Mutations in an antibody Fv against a Williamsoniiplasma DUF1904 domain-containing protein

Target sequence: MPTITISGIERKRMEDLYQEIDHISEMVNVHPTKLIFLFANDEVFSIEKTIYIQVEWKQRTDKEEIFAKYLKEFFKDDGDTVSVFFTDVNDKLFVNGRRMK

Starting Fv: VH: EVQLQESGPSLVKPSQTLSLTCSVTGDSITSNQWSWIRKFPGNKLEYMGYISYNGRTLYHPSLKSRISITRDTSKNQYYLQLNSVTTEDTATYYCASAKGDVWGAGTTVTVSS VL: DIVLTQSPATLSVTPGDSVSLSCRASQSVVGAVHWYQQKSHESPRLLIKYATESLSGIPSRFSGSGSGTDFTLSINSVETEDFGMYFCQQRFLFPLTFGGGTKLEIK

Computed backbone of the complex, before any changes:
Amino acid sequence: MPTITISGIERKRMEDLYQEIDHISEMVNVHPTKLIFLFANDEVFSIEKTIYIQVEWKQRTDKEEIFAKYLKEFFKDDGDTVSVFFTDVNDKLFVNGRRMK
Amino acid sequence: EVQLQESGPSLVKPSQTLSLTCSVTGDSITSNQWSWIRKFPGNKLEYMGYISYNGRTLYHPSLKSRISITRDTSKNQYYLQLNSVTTEDTATYYCASAKGDVWGAGTTVTVSS
Amino acid sequence: DIVLTQSPATLSVTPGDSVSLSCRASQSVVGAVHWYQQKSHESPRLLIKYATESLSGIPSRFSGSGSGTDFTLSINSVETEDFGMYFCQQRFLFPLTFGGGTKLEIK
């Protein structure tokens, strides 16, 4: 299950992004029921106003560029910098007590 | 084989509501995302919006106040409603899978007094 | 909204010619461009997805290239069944938008 964690935005902007979940689903080739969006509800301390996004998913190298650029364009007016970091998850994900492969 | 077929009136008066039906065969309406696209005179295409697997919709911003896309899973159909039409809504209307790989034949709708 | 500009508007060729159709986006769409063919009295047919991906059942003479803002649909050795309208579509940012089309016609 891809997990997208976003810091440095207002809750409304996370809600706006979620309205496009089906578009995101097509772009990254992931069924919408597998996408998890985490609103971090935190403060980002940086010289430039930074929106920090962490994407944890099973390797999708061919989708990293399009998704990172989509997020940059979506949040371009919400901060000075949109940083997106992709983490490839391993086989240690358990859902409802069952290991996912 | 997935097939889509539009149905509805070919003539609608200004200020009325345009209502179209897309009948889907060969796939369940809940297993895909389904869109409405229109082609204006002069070959301009507009992606009007879609309805997704769970019934969520996303609409073109210019139509958001007037458009509704809905579905009836028991009939395996989805629908377009466009309120307060003007002559500028005269177009050929297509239903299509949201990915664009399957299209209906299109239905021409004229908005005229 | 992302504007797609297709050129030329009309391309007149003889069967057997090889041609290139241009689609330019007002901002980067990365590689999220689909190409469609629409013949008279038919619905659009998807030829190429995501700039370069061929579809099963589409003749190999059709190919796509490009990234960012500049995209090309190439037809090697045009056949008589290829005449018609060609549209590009960006699928990067909603609303999804189409180009104005290129008409491919017999010289």

The site is largely helical and includes target D22, H23, E26 and M27, along with I66, K69, Y70 and E73. In the starting design, CDR-H2 gathers around D22 and reaches toward P32, while CDR-L1 and CDR-L3 cover the stretch from E65 to E73 and also meet H23 and E26. All structures and outcomes here come from computation, and none is a laboratory measurement. Binder residues carry VH or VL and are numbered sequentially along each chain; unprefixed residues belong to the target.

1. When VL F92→Y goes into CDR-L3, predicted affinity falls sharply. The phenylalanine lies against I66, K69, Y70 and E73, and its backbone hydrogen-bonds to H23. The mutant cannot be placed reliably on the target. Since tyrosine adds only a hydroxyl, the ring tip may have little room for a polar group.

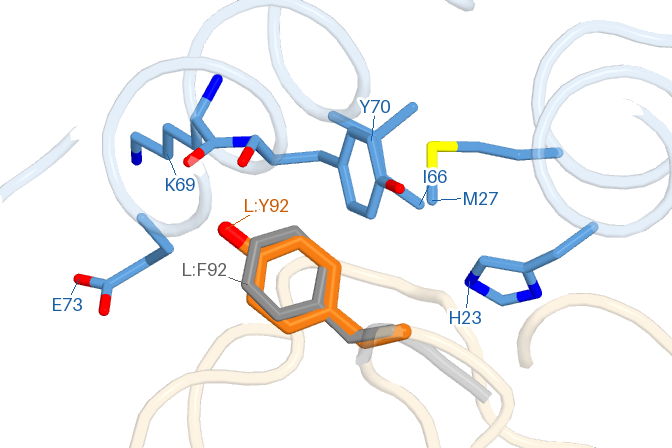
VL F92→Y beside H23, I66, K69, Y70 and E73, with the old side chain gray, the new one orange and target residues blue. These views use one predicted model apiece and draw its polar contacts as dashes; the text goes by what most predictions agree on, which may be fewer bonds.

2. The mutant pairs VH R56→Y in CDR-H2 with VL Y50→K in CDR-L2; predicted affinity decreases relative to the running best. The arginine forms a salt bridge with D22 and rests against I21, while the tyrosine only grazes E26, M27 and I66. No dependable pose emerges. Losing the charge partner of D22 is a plausible cause, but the two mutations are not separated.

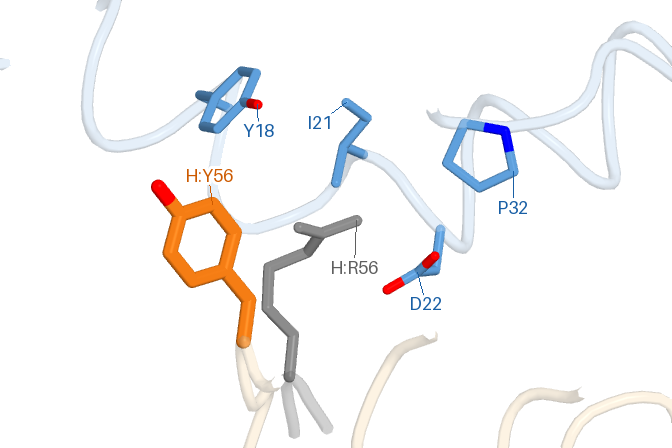
VH R56→Y with Y18, I21, D22 and P32.

3. VL L93→N in CDR-L3 is predicted to be detrimental to binding. Leucine sits against Y70 and E73, and with asparagine the binding geometry becomes uncertain. A polar amide is probably a poor substitute for a hydrocarbon surface beside the Y70 ring.

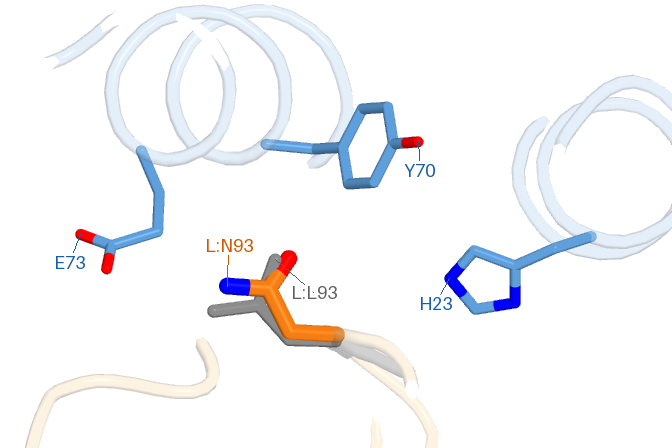
VL L93→N with H23, Y70 and E73.

4. The binder with VL V30→R in CDR-L1 is a much weaker predicted hit than the running best. Valine nestles against E65, I66 and K69, whereas the mutant has no well-defined pose. Arginine could in principle pair with E65, but its length may be hard to accommodate here.

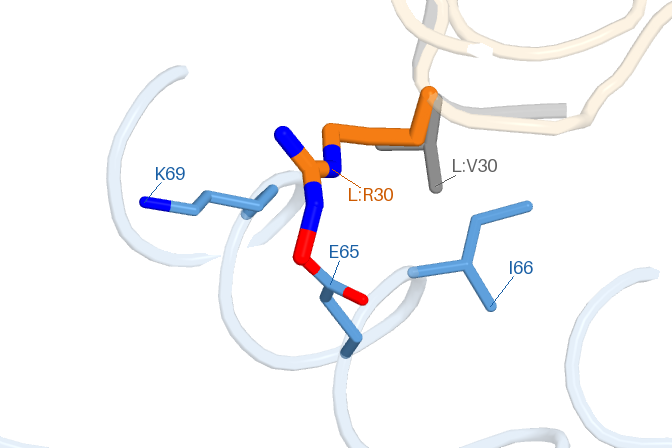
VL V30→R with E65, I66 and K69.

5. With VL R91→S and VL L93→G together in CDR-L3, computed affinity drops steeply. Serine cannot keep the arginine's salt bridge to E26, and glycine has no side chain to lay against Y70 and E73. The complex is no longer modelled with confidence, and either loss could contribute. The starting design remains the running best.

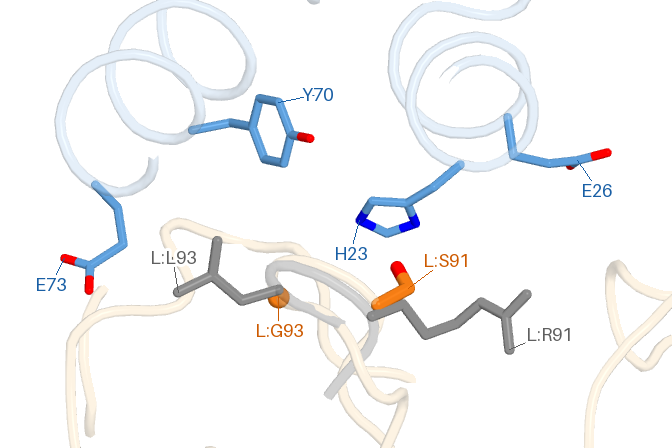
VL R91→S and VL L93→G with H23, E26, Y70 and E73.

6. The mutant combines VH A98→F in CDR-H3 with VL G31→I in CDR-L1; predicted affinity increases. Neither original residue makes lasting contact with the target. The new phenylalanine spreads across D22, H23 and E26, and the isoleucine just brushes I66. Elsewhere, VH Q33 gains a hydrogen bond to D22, the VL R91 backbone gains one to H23, and VL Y50 settles against I66. VH Y50 loses its hydrogen bond to the H23 backbone, and VH R56 leaves I21. Filling unused space may explain the gain, which belongs to the pair. Both mutations enter the running best.

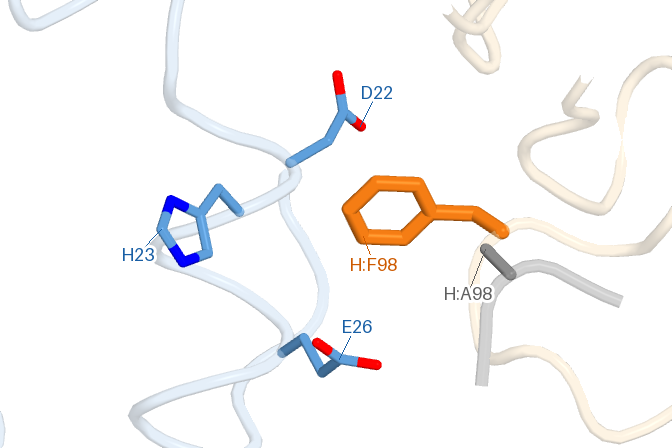
VH A98→F with D22, H23 and E26.

7. VH F98→I together with VL R91→K is likely detrimental to binding, by prediction. Isoleucine only skims E26, where the ring also covers D22 and H23. Lysine keeps the E26 salt bridge but not the backbone hydrogen bond to H23. The VH Q33 bond to D22 and a VL Y50 bond to E26 also disappear, although VH Y50 regains the H23 backbone and VH S52 moves against D22. Preserving the charge pair appears insufficient, but the cost cannot be assigned to one mutation.

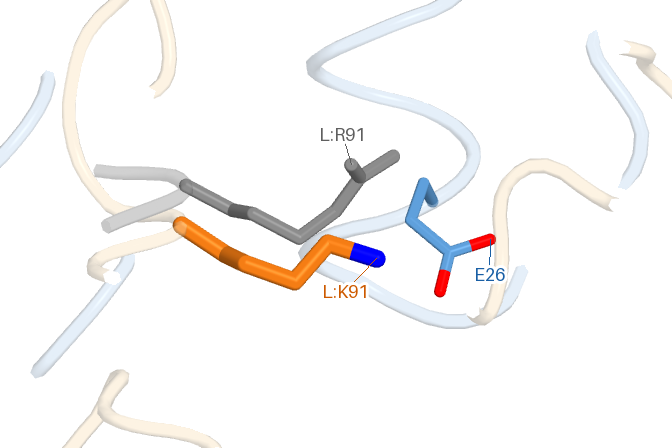
VL R91→K with E26.

8. The binder with VH S52→L and VH L58→W, both in CDR-H2, is a far weaker predicted hit. The serine hydrogen-bonds to D22, and the original leucine leans on E20. The mutant finds no settled position. Both replacements are larger and one removes a hydroxyl next to a carboxylate, so crowding or lost polar pairing could be responsible.

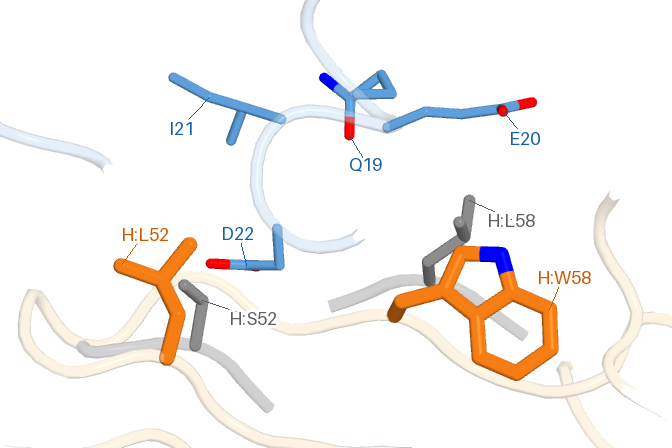
VH S52→L and VH L58→W with Q19, E20, I21 and D22.

9. When VH Y53→K goes into CDR-H2, predicted affinity roughly holds. Ring contact with H31 and P32 gives way to a hydrogen bond to H31, and VH S52 loses its bond to D22. The changes may offset one another, or this edge of the site may matter little. Tyrosine stays.

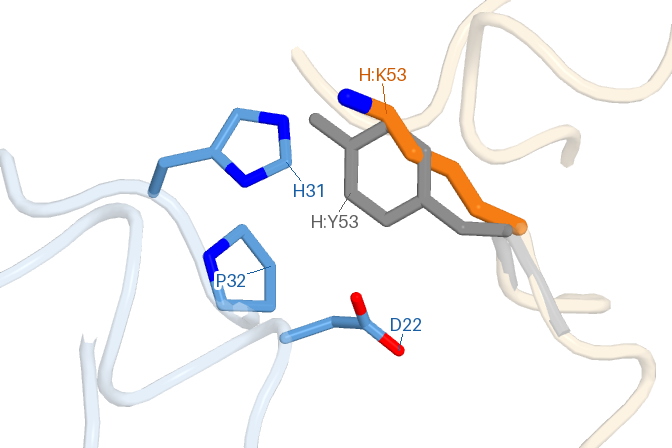
VH Y53→K with D22, H31 and P32.

10. The mutant carries VH F98→T alone; computed affinity decreases relative to the running best. Threonine keeps no consistent hold on the target, giving up the ring's contacts with D22, H23 and E26. VH Q33 loses its bond to D22, and VL Y50 comes away from I66. This isolates VH 98 and suggests that the ring both covers the helix and supports nearby contacts, consistent with mutant 7.

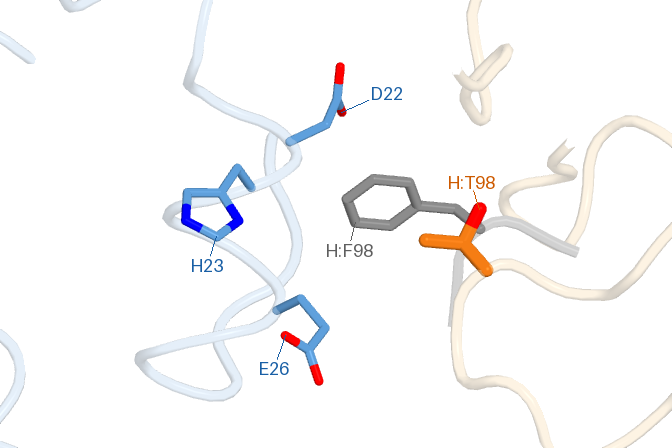
VH F98→T with D22, H23 and E26.

11. VL L96→F in CDR-L3 is expected to benefit binding. Leucine hardly reaches H23, whereas phenylalanine rests firmly against it, and VH R56 gains a hydrogen bond to the Q19 backbone. A broad, flat ring plausibly fits the imidazole better. The mutation is carried forward.

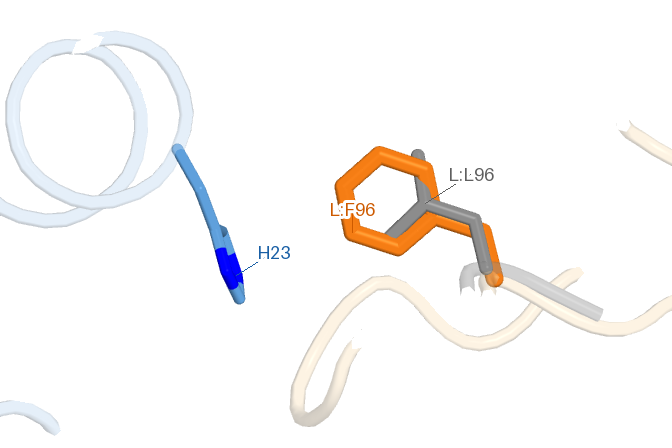
VL L96→F with H23.

12. The binder with VL V30→L is a much weaker predicted hit than the running best. Valine at this stage contacts I66 and K69, and leucine extends to E65 as well. However, VL Y50 loses I66 and VH R56 loses its bond to Q19. Even a slightly longer hydrophobic side chain may shift the Fv enough to spoil contacts elsewhere.

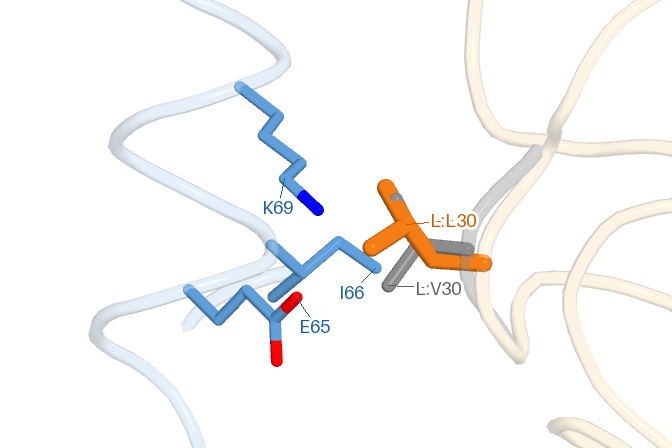
VL V30→L with E65, I66 and K69.

13. With VL Y50→W in CDR-L2, modelled affinity stays about level. Both rings lie against E26 and I66. Tryptophan adds M27 but lacks the tyrosine's hydrogen bond to E26, so extra surface may compensate for the missing polar contact. The running best keeps tyrosine.

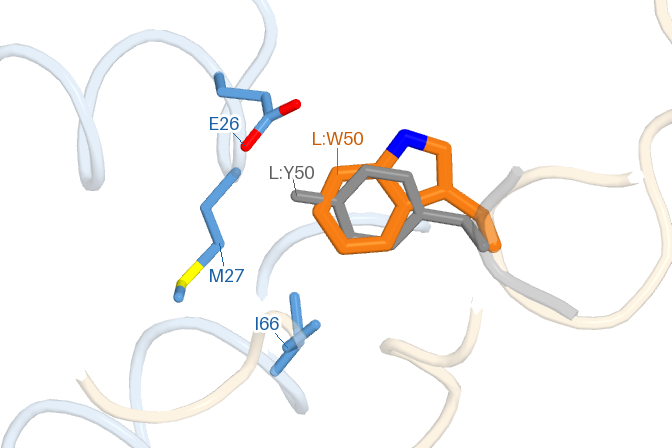
VL Y50→W with E26, M27 and I66.

14. The mutant has VH K99→S in CDR-H3; predicted affinity increases relative to the running best. Lysine and serine each make only marginal contact with E26, and VH R56 loses its bond to the Q19 backbone. The contacts do not explain the gain. Serine joins the running best.

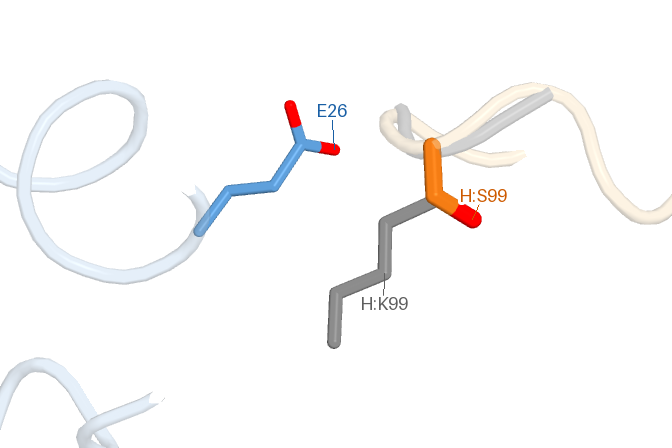
VH K99→S with E26.

15. VL V30→Y is predicted to be unfavorable for binding. Tyrosine keeps I66 and K69, reaches E65 and hydrogen-bonds to it. Meanwhile VL F92 loses both I66 and its backbone bond to H23, and VL Y50 no longer lies against E26. As with arginine and leucine, a side chain larger than valine seems to fit poorly, here perhaps by displacing VL F92.

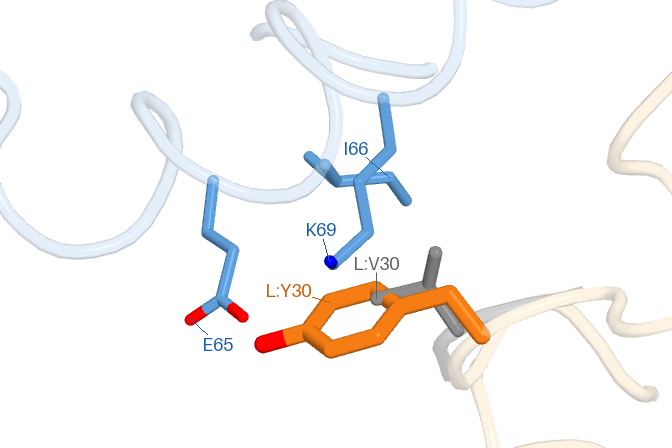
VL V30→Y with E65, I66 and K69.

16. The binder with VH Y53→F is a comparable predicted hit to the running best. Tyrosine now rests on P32, and phenylalanine meets both H31 and P32. The hydroxyl appears dispensable, in line with the tolerance seen for lysine. The mutation is not kept.

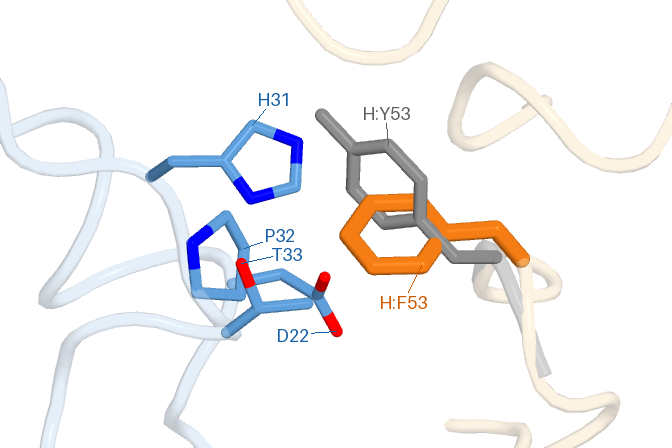
VH Y53→F with D22, H31, P32 and T33.

17. When VH Y53→F and VL V30→Y go in together, predicted affinity falls. The phenylalanine keeps P32 and adds T33. The new tyrosine again adds contact and a hydrogen bond with E65 while retaining I66 and K69, and VL F92 again loses I66 and its bond to H23. The single mutants point to VL V30→Y as the likely cause. Neither mutation is kept.

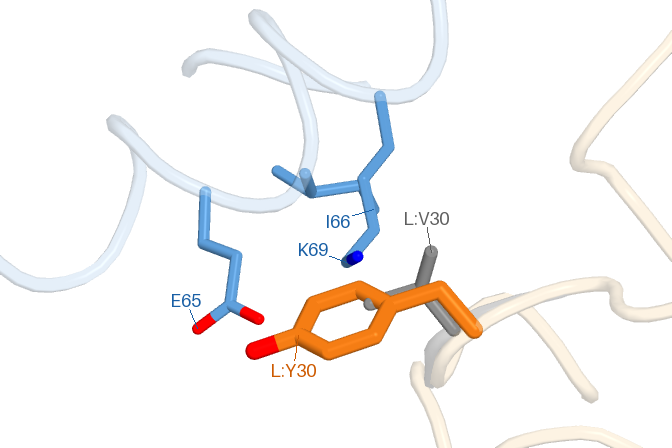
VL V30→Y with E65, I66 and K69.

The best design overall is mutant 14, which carries VH A98→F, VH K99→S, VL G31→I and VL L96→F. Its predicted binding is far better than that of the starting Fv, and its interface is modelled with confidence.

Final Fv: VH: EVQLQESGPSLVKPSQTLSLTCSVTGDSITSNQWSWIRKFPGNKLEYMGYISYNGRTLYHPSLKSRISITRDTSKNQYYLQLNSVTTEDTATYYCASFSGDVWGAGTTVTVSS VL: DIVLTQSPATLSVTPGDSVSLSCRASQSVVIAVHWYQQKSHESPRLLIKYATESLSGIPSRFSGSGSGTDFTLSINSVETEDFGMYFCQQRFLFPFTFGGGTKLEIK

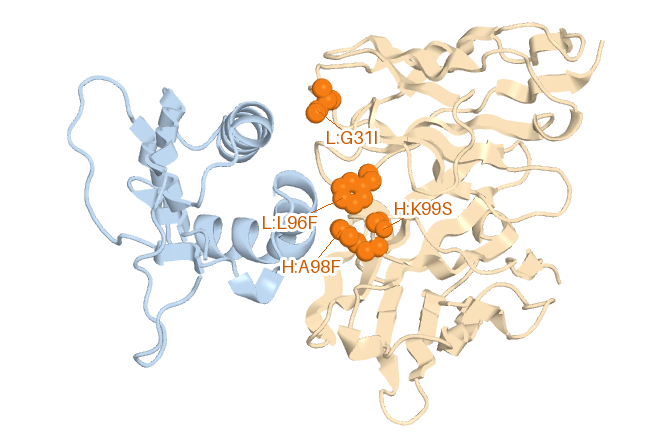
The whole final complex, with the target pale blue, the binder pale orange and side chains that differ from the start as orange spheres.

The predictions favor a binder that covers the D22, H23 and E26 helix face with aromatic rings and surrounds it with polar partners. Phenylalanine suits VH 98, across all three residues, and VL 96, against H23. D22 takes hydrogen bonds from VH Q33 and VH S52, with VH Y50 alongside. E26 pairs with VL R91 and VL Y50, and H23 bonds to the backbones of VL R91 and VL F92. On the stretch from I66 to E73, the preference is for closely fitted nonpolar side chains: valine at VL 30, phenylalanine at VL 92 and leucine at VL 93. Serine is favored over lysine at VH 99 for unclear reasons, and isoleucine at VL 31 is supported only as part of a pair. VH 53 tolerates lysine or phenylalanine, and VL 50 tolerates tryptophan.

The predictions argue against enlarging VL V30, adding a hydroxyl to VL F92, making VL L93 polar or shrinking VH F98. Replacing VH S52, VH R56, VH L58 or VL R91 also looks risky, although that evidence comes only from double mutants. Extra contact with E65 does not pay off in these models, where it comes with losses around I66.